# Substitutions in a nanobody against an Aerococcus phosphoesterase

The nanobody covers two helical stretches of an Aerococcus phosphoesterase, one largely polar and charged, the other bearing exposed leucines. All structures and effects described here come from computer prediction, with nothing measured in a laboratory.

Target sequence: MKILLVSDNHGDQEILDQLASRYHDQVDLMLHLGDSEAKADNLIWSLMDTVKGNMDFESMPTILNYQLTEHCQLTITHGHLYNVNRHLDDLLALAKIEGSQIVAYGHTHIMDYQEINGITVVNPGSISRPRGSYPMGSFAILELAGDQVKGVTFYNRDFEVIVEK

Starting nanobody: QVQLVESGGGLVQAGGTLKLSCAASGSLSDIVLVAWYRQAPGKQRELVASILLEGSPFYADSVKGRFTISKDNAENTLYLRMNSLKPEDTAVYYCKALGNRRGRRFEYWGQGTQVTVSS

In silico complex, binder last:
Amino acid sequence: MKILLVSDNHGDQEILDQLASRYHDQVDLMLHLGDSEAKADNLIWSLMDTVKGNMDFESMPTILNYQLTEHCQLTITHGHLYNVNRHLDDLLALAKIEGSQIVAYGHTHIMDYQEINGITVVNPGSISRPRGSYPMGSFAILELAGDQVKGVTFYNRDFEVIVEK
Amino acid sequence: QVQLVESGGGLVQAGGTLKLSCAASGSLSDIVLVAWYRQAPGKQRELVASILLEGSPFYADSVKGRFTISKDNAENTLYLRMNSLKPEDTAVYYCKALGNRRGRRFEYWGQGTQVTVSS
Repeated sequence: MKILLVSDNHGDQEILDQLASRYHDQVDLMLHLGDSEAKADNLIWSLMDTVKGNMDFESMPTILNYQLTEHCQLTITHGHLYNVNRHLDDLLALAKIEGSQIVAYGHTHIMDYQEINGITVVNPGSISRPRGSYPMGSFAILELAGDQVKGVTFYNRDFEVIVEK
Repeated sequence: QVQLVESGGGLVQAGGTLKLSCAASGSLSDIVLVAWYRQAPGKQRELVASILLEGSPFYADSVKGRFTISKDNAENTLYLRMNSLKPEDTAVYYCKALGNRRGRRFEYWGQGTQVTVSS
């Protein structure tokens, strides 16, 4: 199972369209982690699901859950409501409350992939406004093998691999 | 229901040009993405080019710079202009439309048109 994660494009419509056009038949889910600055009726939401970021003013959910397998649930949120710029404690508490083994977030514009107390935490970074050490925007494809996270691959805006974890 | 009918295939020499057409009819208001795929004998069907109806086109690396996808909304027709054709482009070319209605996705496929590129 493959899940595309993209976040924080801040009004860059073209990159979302390119991602959807390239990957719609190559992944099982395409998820936007917030700060799209797009309207709720944008055509892209027919191909991606989205959560609301701090720069989004349209009606959108703040949290979504996906039962990926019988034993693996994913929670997505932007993270601005969970203090993710300071620490991950509130995000991890959310994952526990929702019963999720995986939580994906955005907001920091910094790629992240780690396991904390049995919960996989992933952030694709910002596709448009990166703040980490890598100088280009990024997105991620999360892969499951059965009930287990197999790994994550981070890509740049030219669809080239940055890193595999 | 959406119906897709491809045309414009045929035999062409290497380096030649073809223009494929895909005429769409039926209930088109829910279509969100249209695409061209191809399938060579004994191979898997592959994406050639795709476009969201209000977005920029995407091209597979093997055709980038040679092929151009376009649409005519007044005629409900999708096009694929193929320049600098190579024998490796020989395949049946399929038109696809992807619809979404209230979160349910529907795929529609044409019958295919044969493109044969002679060396």

Residues are numbered sequentially along each chain, not by an antibody scheme. Each candidate is made from and compared with the parent sequence, the best design up to that point. Substitutions are always in the binder.

## L53F + F58D

What follows from a larger side chain at 53 and an acid at 58, both in CDR2?

Prediction: The candidate is far less likely to bind, by the model, and has no reliable placement. In the parent sequence, Leu53 only grazes target Leu43, while Phe58 rests against target Ser21 and Arg22. Losing that ring may cost more than a charge near arginine can repay, though the two substitutions are not separated.

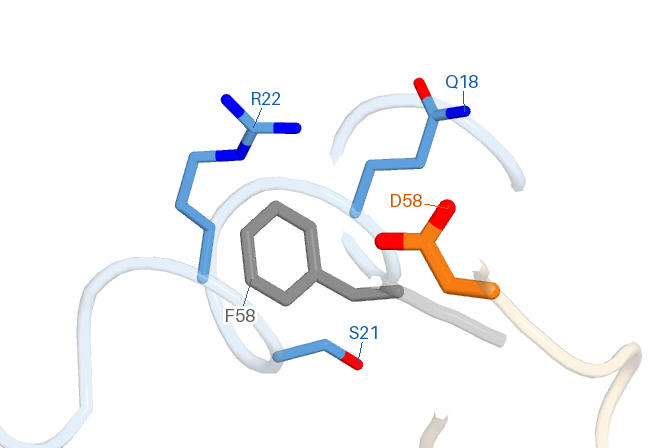
F58D near target Gln18, Ser21 and Arg22, with the old side chain gray, the new one orange and target residues blue. Each close-up shows one of several predicted models, with close polar atoms joined by dashes; the text follows the consensus of the predictions, so the two can differ.

## F58N

How does a neutral amide fare in place of Phe58?

Prediction: It is predicted to impair binding. Asn58 still meets target Ser21 but no longer Arg22, and binder Ser50 and Pro57 lose their hydrogen bonds to the same helix. An aromatic face against the arginine probably steadies this part of CDR2.

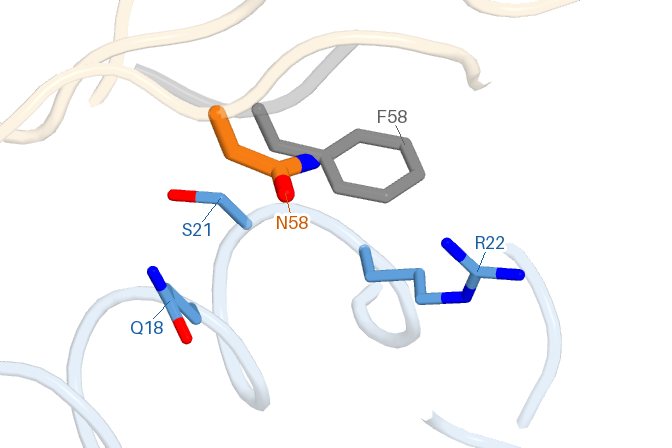
F58N with target Gln18, Ser21 and Arg22.

## L53F + E54S + S56T

What happens when these CDR2 positions change together?

Prediction: Binding becomes less likely, by the model. Phe53 remains peripheral, and Ser54 gains a hydrogen bond to target Asp17. Thr56 leans on target Asp17 and Gln18, but the backbone hydrogen bonds from binder positions 56 and 57 to Gln18 disappear. Threonine's branch may disturb the loop, although it is not tested alone.

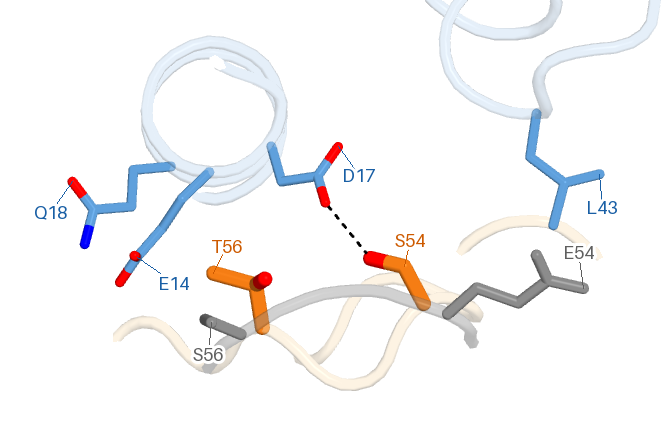
S56T and E54S with target Glu14, Asp17, Gln18 and Leu43.

## L33I + I51Q + F58W

What comes of an isomer swap in CDR1, plus an amide and a larger ring in CDR2?

Prediction: The trio is predicted to improve binding and becomes the parent sequence. Ile33 keeps the contact with target His24 and adds target Leu47, while position 51 still only brushes target Ser21. Trp58 lies against target Arg22, giving up Ser21, to which binder Leu52 now forms a backbone hydrogen bond. Tryptophan's broad face suits arginine, but the gain belongs to the set.

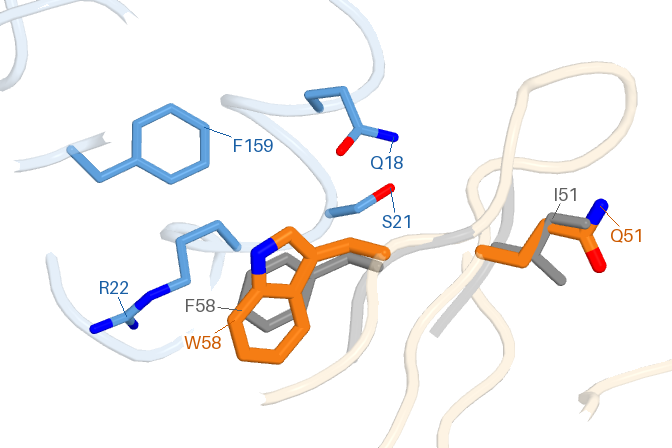
F58W and I51Q with target Gln18, Ser21, Arg22 and Phe159.

## I33Q + S56R

How does the design respond to glutamine at 33 and arginine at 56?

Prediction: The model finds binding much less likely and settles on no dependable complex. Glutamine puts a polar group where Ile33 touches target His24 and Leu47. Arginine adds bulk where the Ser56 backbone bonds to target Gln18. Either could be responsible.

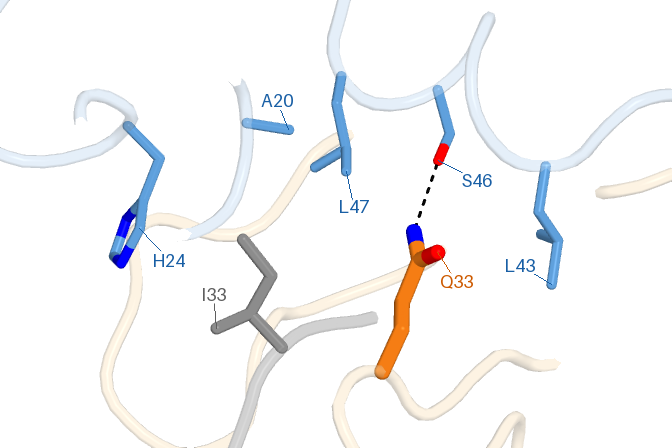
I33Q with target Ala20, His24, Leu43, Ser46 and Leu47.

## S50R + G55N

What is the effect of enlarging two small CDR2 residues?

Prediction: This is predicted to impair binding severely, leaving the nanobody's position uncertain. Ser50 sits against target Ser21 and hydrogen-bonds to its backbone, so arginine probably lacks room. Gly55 scarcely reaches target Asp17, but its flexibility could matter to the turn.

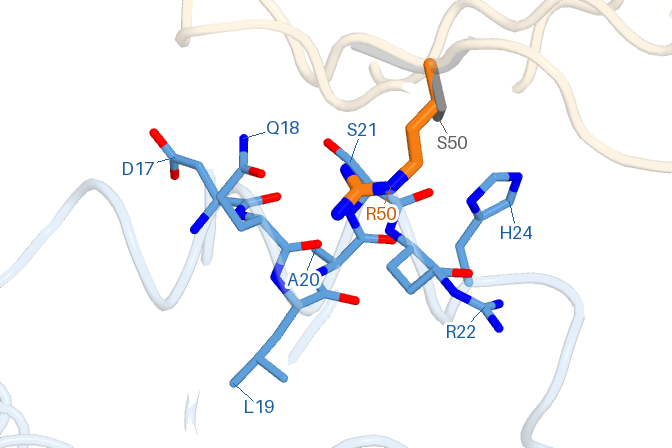
S50R, laid onto the parent's pose, with the target stretch from Asp17 to Arg22 and His24.

## L52F + N100G

What results from a ring at 52 and the removal of a CDR3 side chain at 100?

Prediction: The modelled chance of binding is about the same, and the parent sequence stays. Phe52 keeps leucine's contacts with target Asp17, Ser21, Leu43 and Leu47, and adds Ala20 and Ile44. Gly100 gives up asparagine's hydrogen bond to the target Ser46 backbone, and CDR2 loses its bonds to target Gln18 while gaining a bond to Glu14. Gains and losses may cancel.

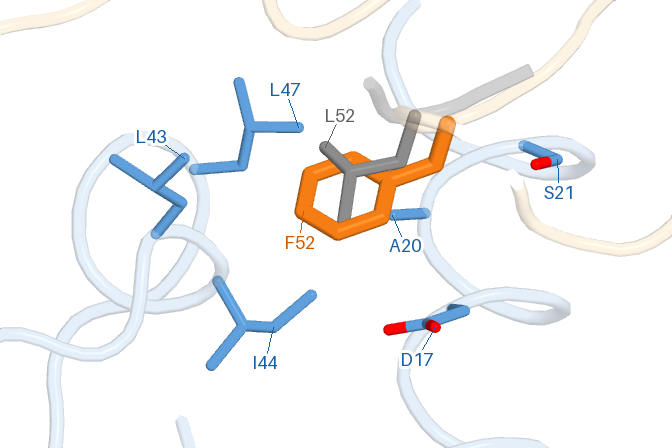
L52F with target Asp17, Ala20, Ser21, Leu43, Ile44 and Leu47.

## V32S + S50K + L98F

What if a contact residue changes in each CDR?

Prediction: By the model, this candidate is far less likely to bind, with no convincing docked arrangement. Serine removes Val32's hydrophobic cover of target Leu43 and Leu47. Lysine, like arginine, may crowd target Ser21, and phenylalanine enlarges Leu98 beside target His24. Their shares are unknown.

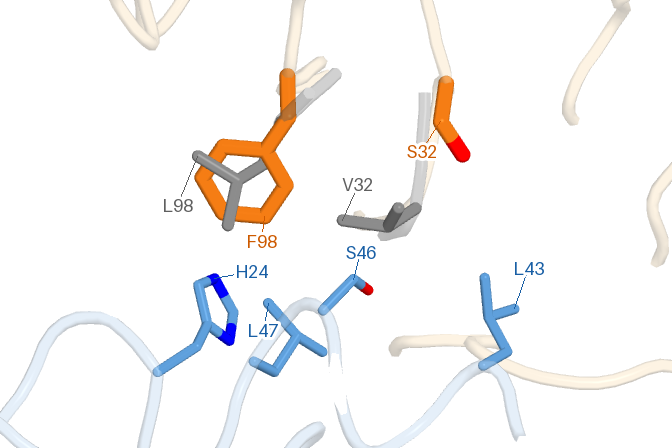
V32S and L98F, laid onto the parent's pose, with target His24, Leu43, Ser46 and Leu47.

## Q51S

What does shortening Gln51 do?

Prediction: Predicted binding is essentially unchanged, so Gln51 is kept. Both residues make only glancing contact with target Ser21, though binder Leu52 loses its backbone bond there. The amide seems dispensable.

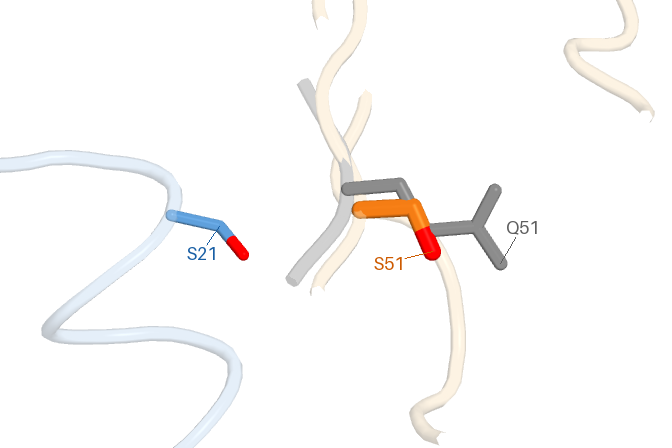
Q51S with target Ser21.

## S56T + W58N

How do threonine at 56 and asparagine at 58 behave as a pair?

Prediction: Together they are predicted to impair binding sharply, and no trustworthy pose emerges. Asparagine removes the ring from target Arg22, while threonine alters a residue that bonds to target Gln18. Both appear in earlier setbacks, so their effects may add up.

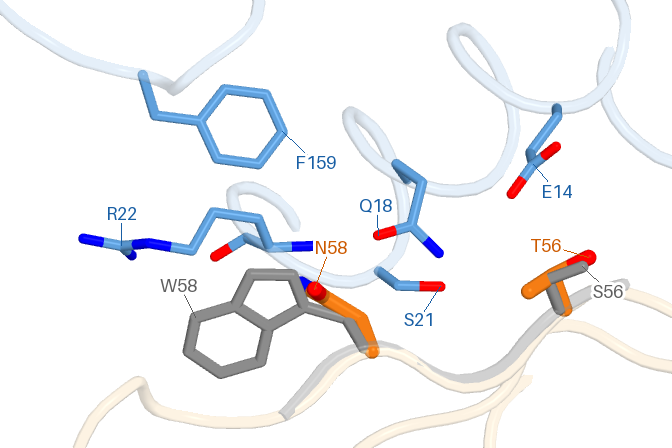
W58N and S56T, laid onto the parent's pose, with target Glu14, Gln18, Ser21, Arg22 and Phe159.

## I33L

What happens when position 33 returns to leucine?

Prediction: The nanobody is more likely to bind, by the model, and Leu33 is carried forward. It touches target His24 and Leu47 just as isoleucine does, but its neighbours adjust. The binder's framework Leu47 meets target His24, binder Glu54 meets target Leu43, and binder Leu98 shifts from target His24 to Leu47. Leucine's shape may let them settle better, even though binder Arg105 loses its bond to His24.

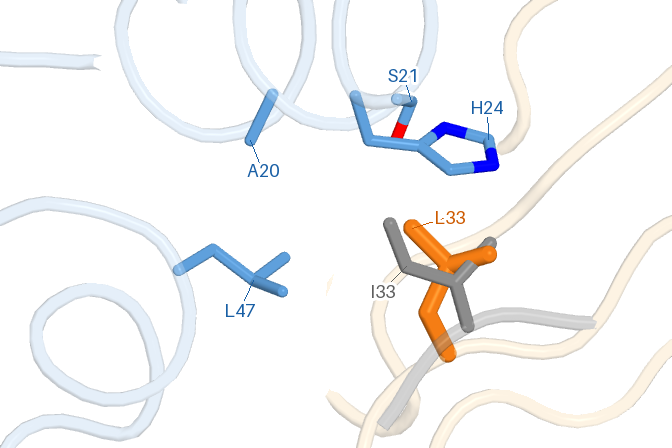
I33L with target Ala20, Ser21, His24 and Leu47.

## S29A

What is the effect of removing a hydroxyl in CDR1?

Prediction: The likelihood of binding holds level in the model, and the substitution is not adopted. Neither residue touches the target consistently. Binder Leu98 and Arg105 lose contacts with target Leu47 and Ser46 respectively, at no evident cost.

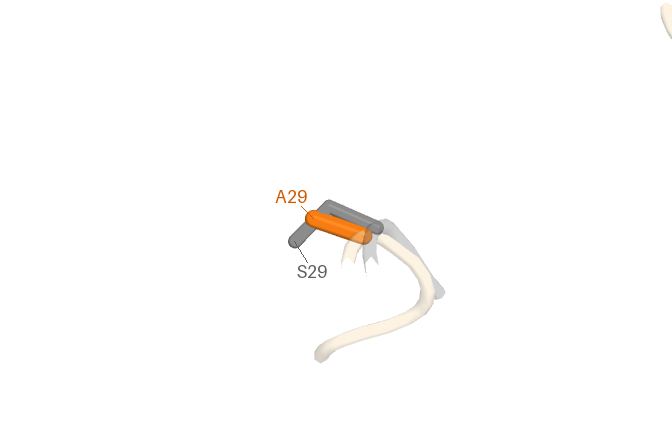
S29A, with no target residue close enough to be drawn.

## V32M + S50T + N100E

How does the interface take methionine at 32, threonine at 50 and glutamate at 100?

Prediction: Binding is far less likely, by the model, which cannot place the nanobody with confidence. Methionine lengthens Val32 beside target Ser46 and Leu47, and threonine adds a methyl group near target Ser21. Glutamate puts a charge where Asn100 bonds to the target Ser46 backbone. Crowding is plausible, but no single cause is established.

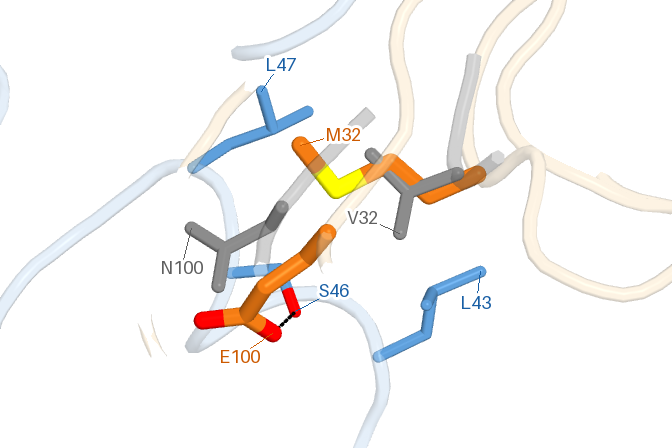
V32M and N100E with target Leu43, Ser46 and Leu47.

## E54S + N100Y

What follows from serine at 54 together with tyrosine at 100?

Prediction: The pair is predicted to improve binding, giving a new parent sequence. Ser54 keeps the contact with target Leu43 and removes a negative charge near target Asp17, while binder Ser56 gains a hydrogen bond to target Glu14. Tyr100 lies against target Ser46 without asparagine's hydrogen bond, and binder Val32 and Leu33 lose touch with target Leu47. Less repulsion or the added ring could explain the gain. E54S also appears in an earlier unfavorable set, so neither earns sole credit.

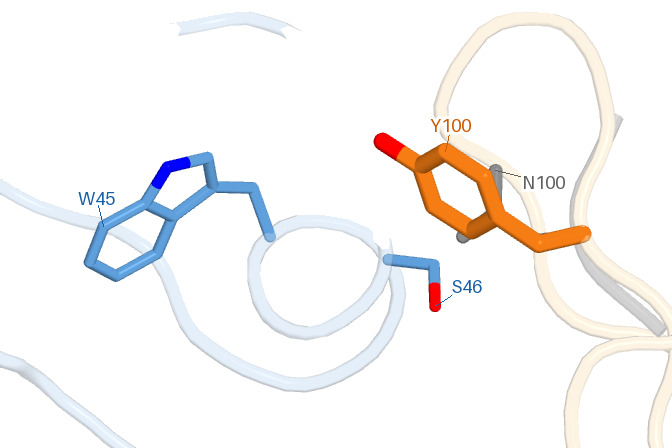
N100Y with target Trp45 and Ser46.

## V32L + S56T + W58N

What does leucine at 32 do alongside threonine at 56 and asparagine at 58?

Prediction: The combination is predicted to impair binding greatly, with no well-defined complex. It alters Val32 against target Leu43 and Ser46, Ser56 at target Glu14 and Gln18, and Trp58 on target Arg22. S56T + W58N already fares this poorly without V32L, so little can be inferred about the leucine.

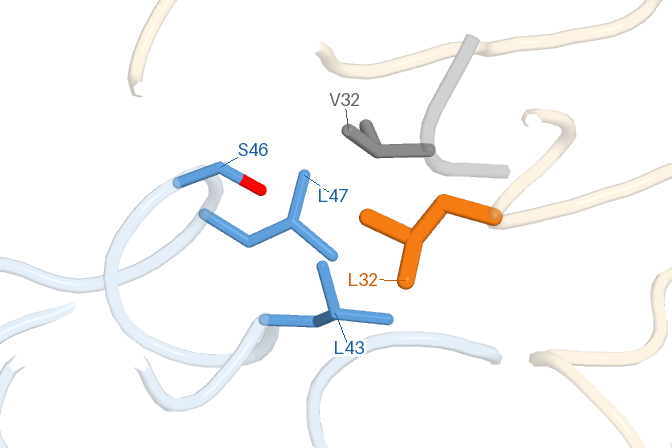
V32L with target Leu43, Ser46 and Leu47.

## The resulting design

The best design carries I51Q + E54S + F58W + N100Y. By the model, it is far more likely to bind than the starting nanobody, and its interface is confidently predicted.

Final nanobody: QVQLVESGGGLVQAGGTLKLSCAASGSLSDIVLVAWYRQAPGKQRELVASQLLSGSPWYADSVKGRFTISKDNAENTLYLRMNSLKPEDTAVYYCKALGYRRGRRFEYWGQGTQVTVSS

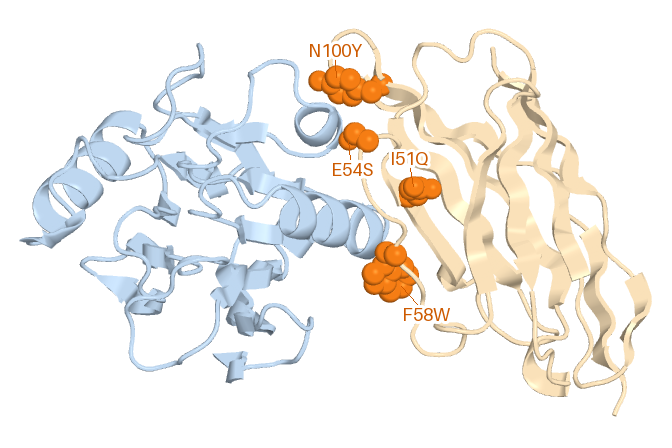
The whole final complex, with the target pale blue, the binder pale orange and side chains that differ from the start as orange spheres.

## What this target wants from a binder

The predictions favor an aromatic residue at binder position 58 against target Arg22, and leucine over isoleucine at 33 beside target His24. Binder Val32, Leu52 and Leu98 give hydrophobic cover to the target's Leu43–Leu47 helix. Tyr100 against target Ser46 is favored together with a small, neutral Ser54.

The modelled polar anchors are binder Ser50 at target Ser21, and binder Ser56 and Pro57 at target Gln18, with Ser56 also reaching Glu14. Binder Tyr37, Lys96 and Arg105, never varied, hydrogen-bond around target His24, Asp25, Ser46 and Leu47. Binder positions 29 and 51 tolerate the small residues tried.

The clearest thing to avoid is trading the ring at 58 for a small polar side chain. Every candidate that enlarges Ser50 or Ser56, or replaces Val32, is also predicted to bind less well, though always with other substitutions present.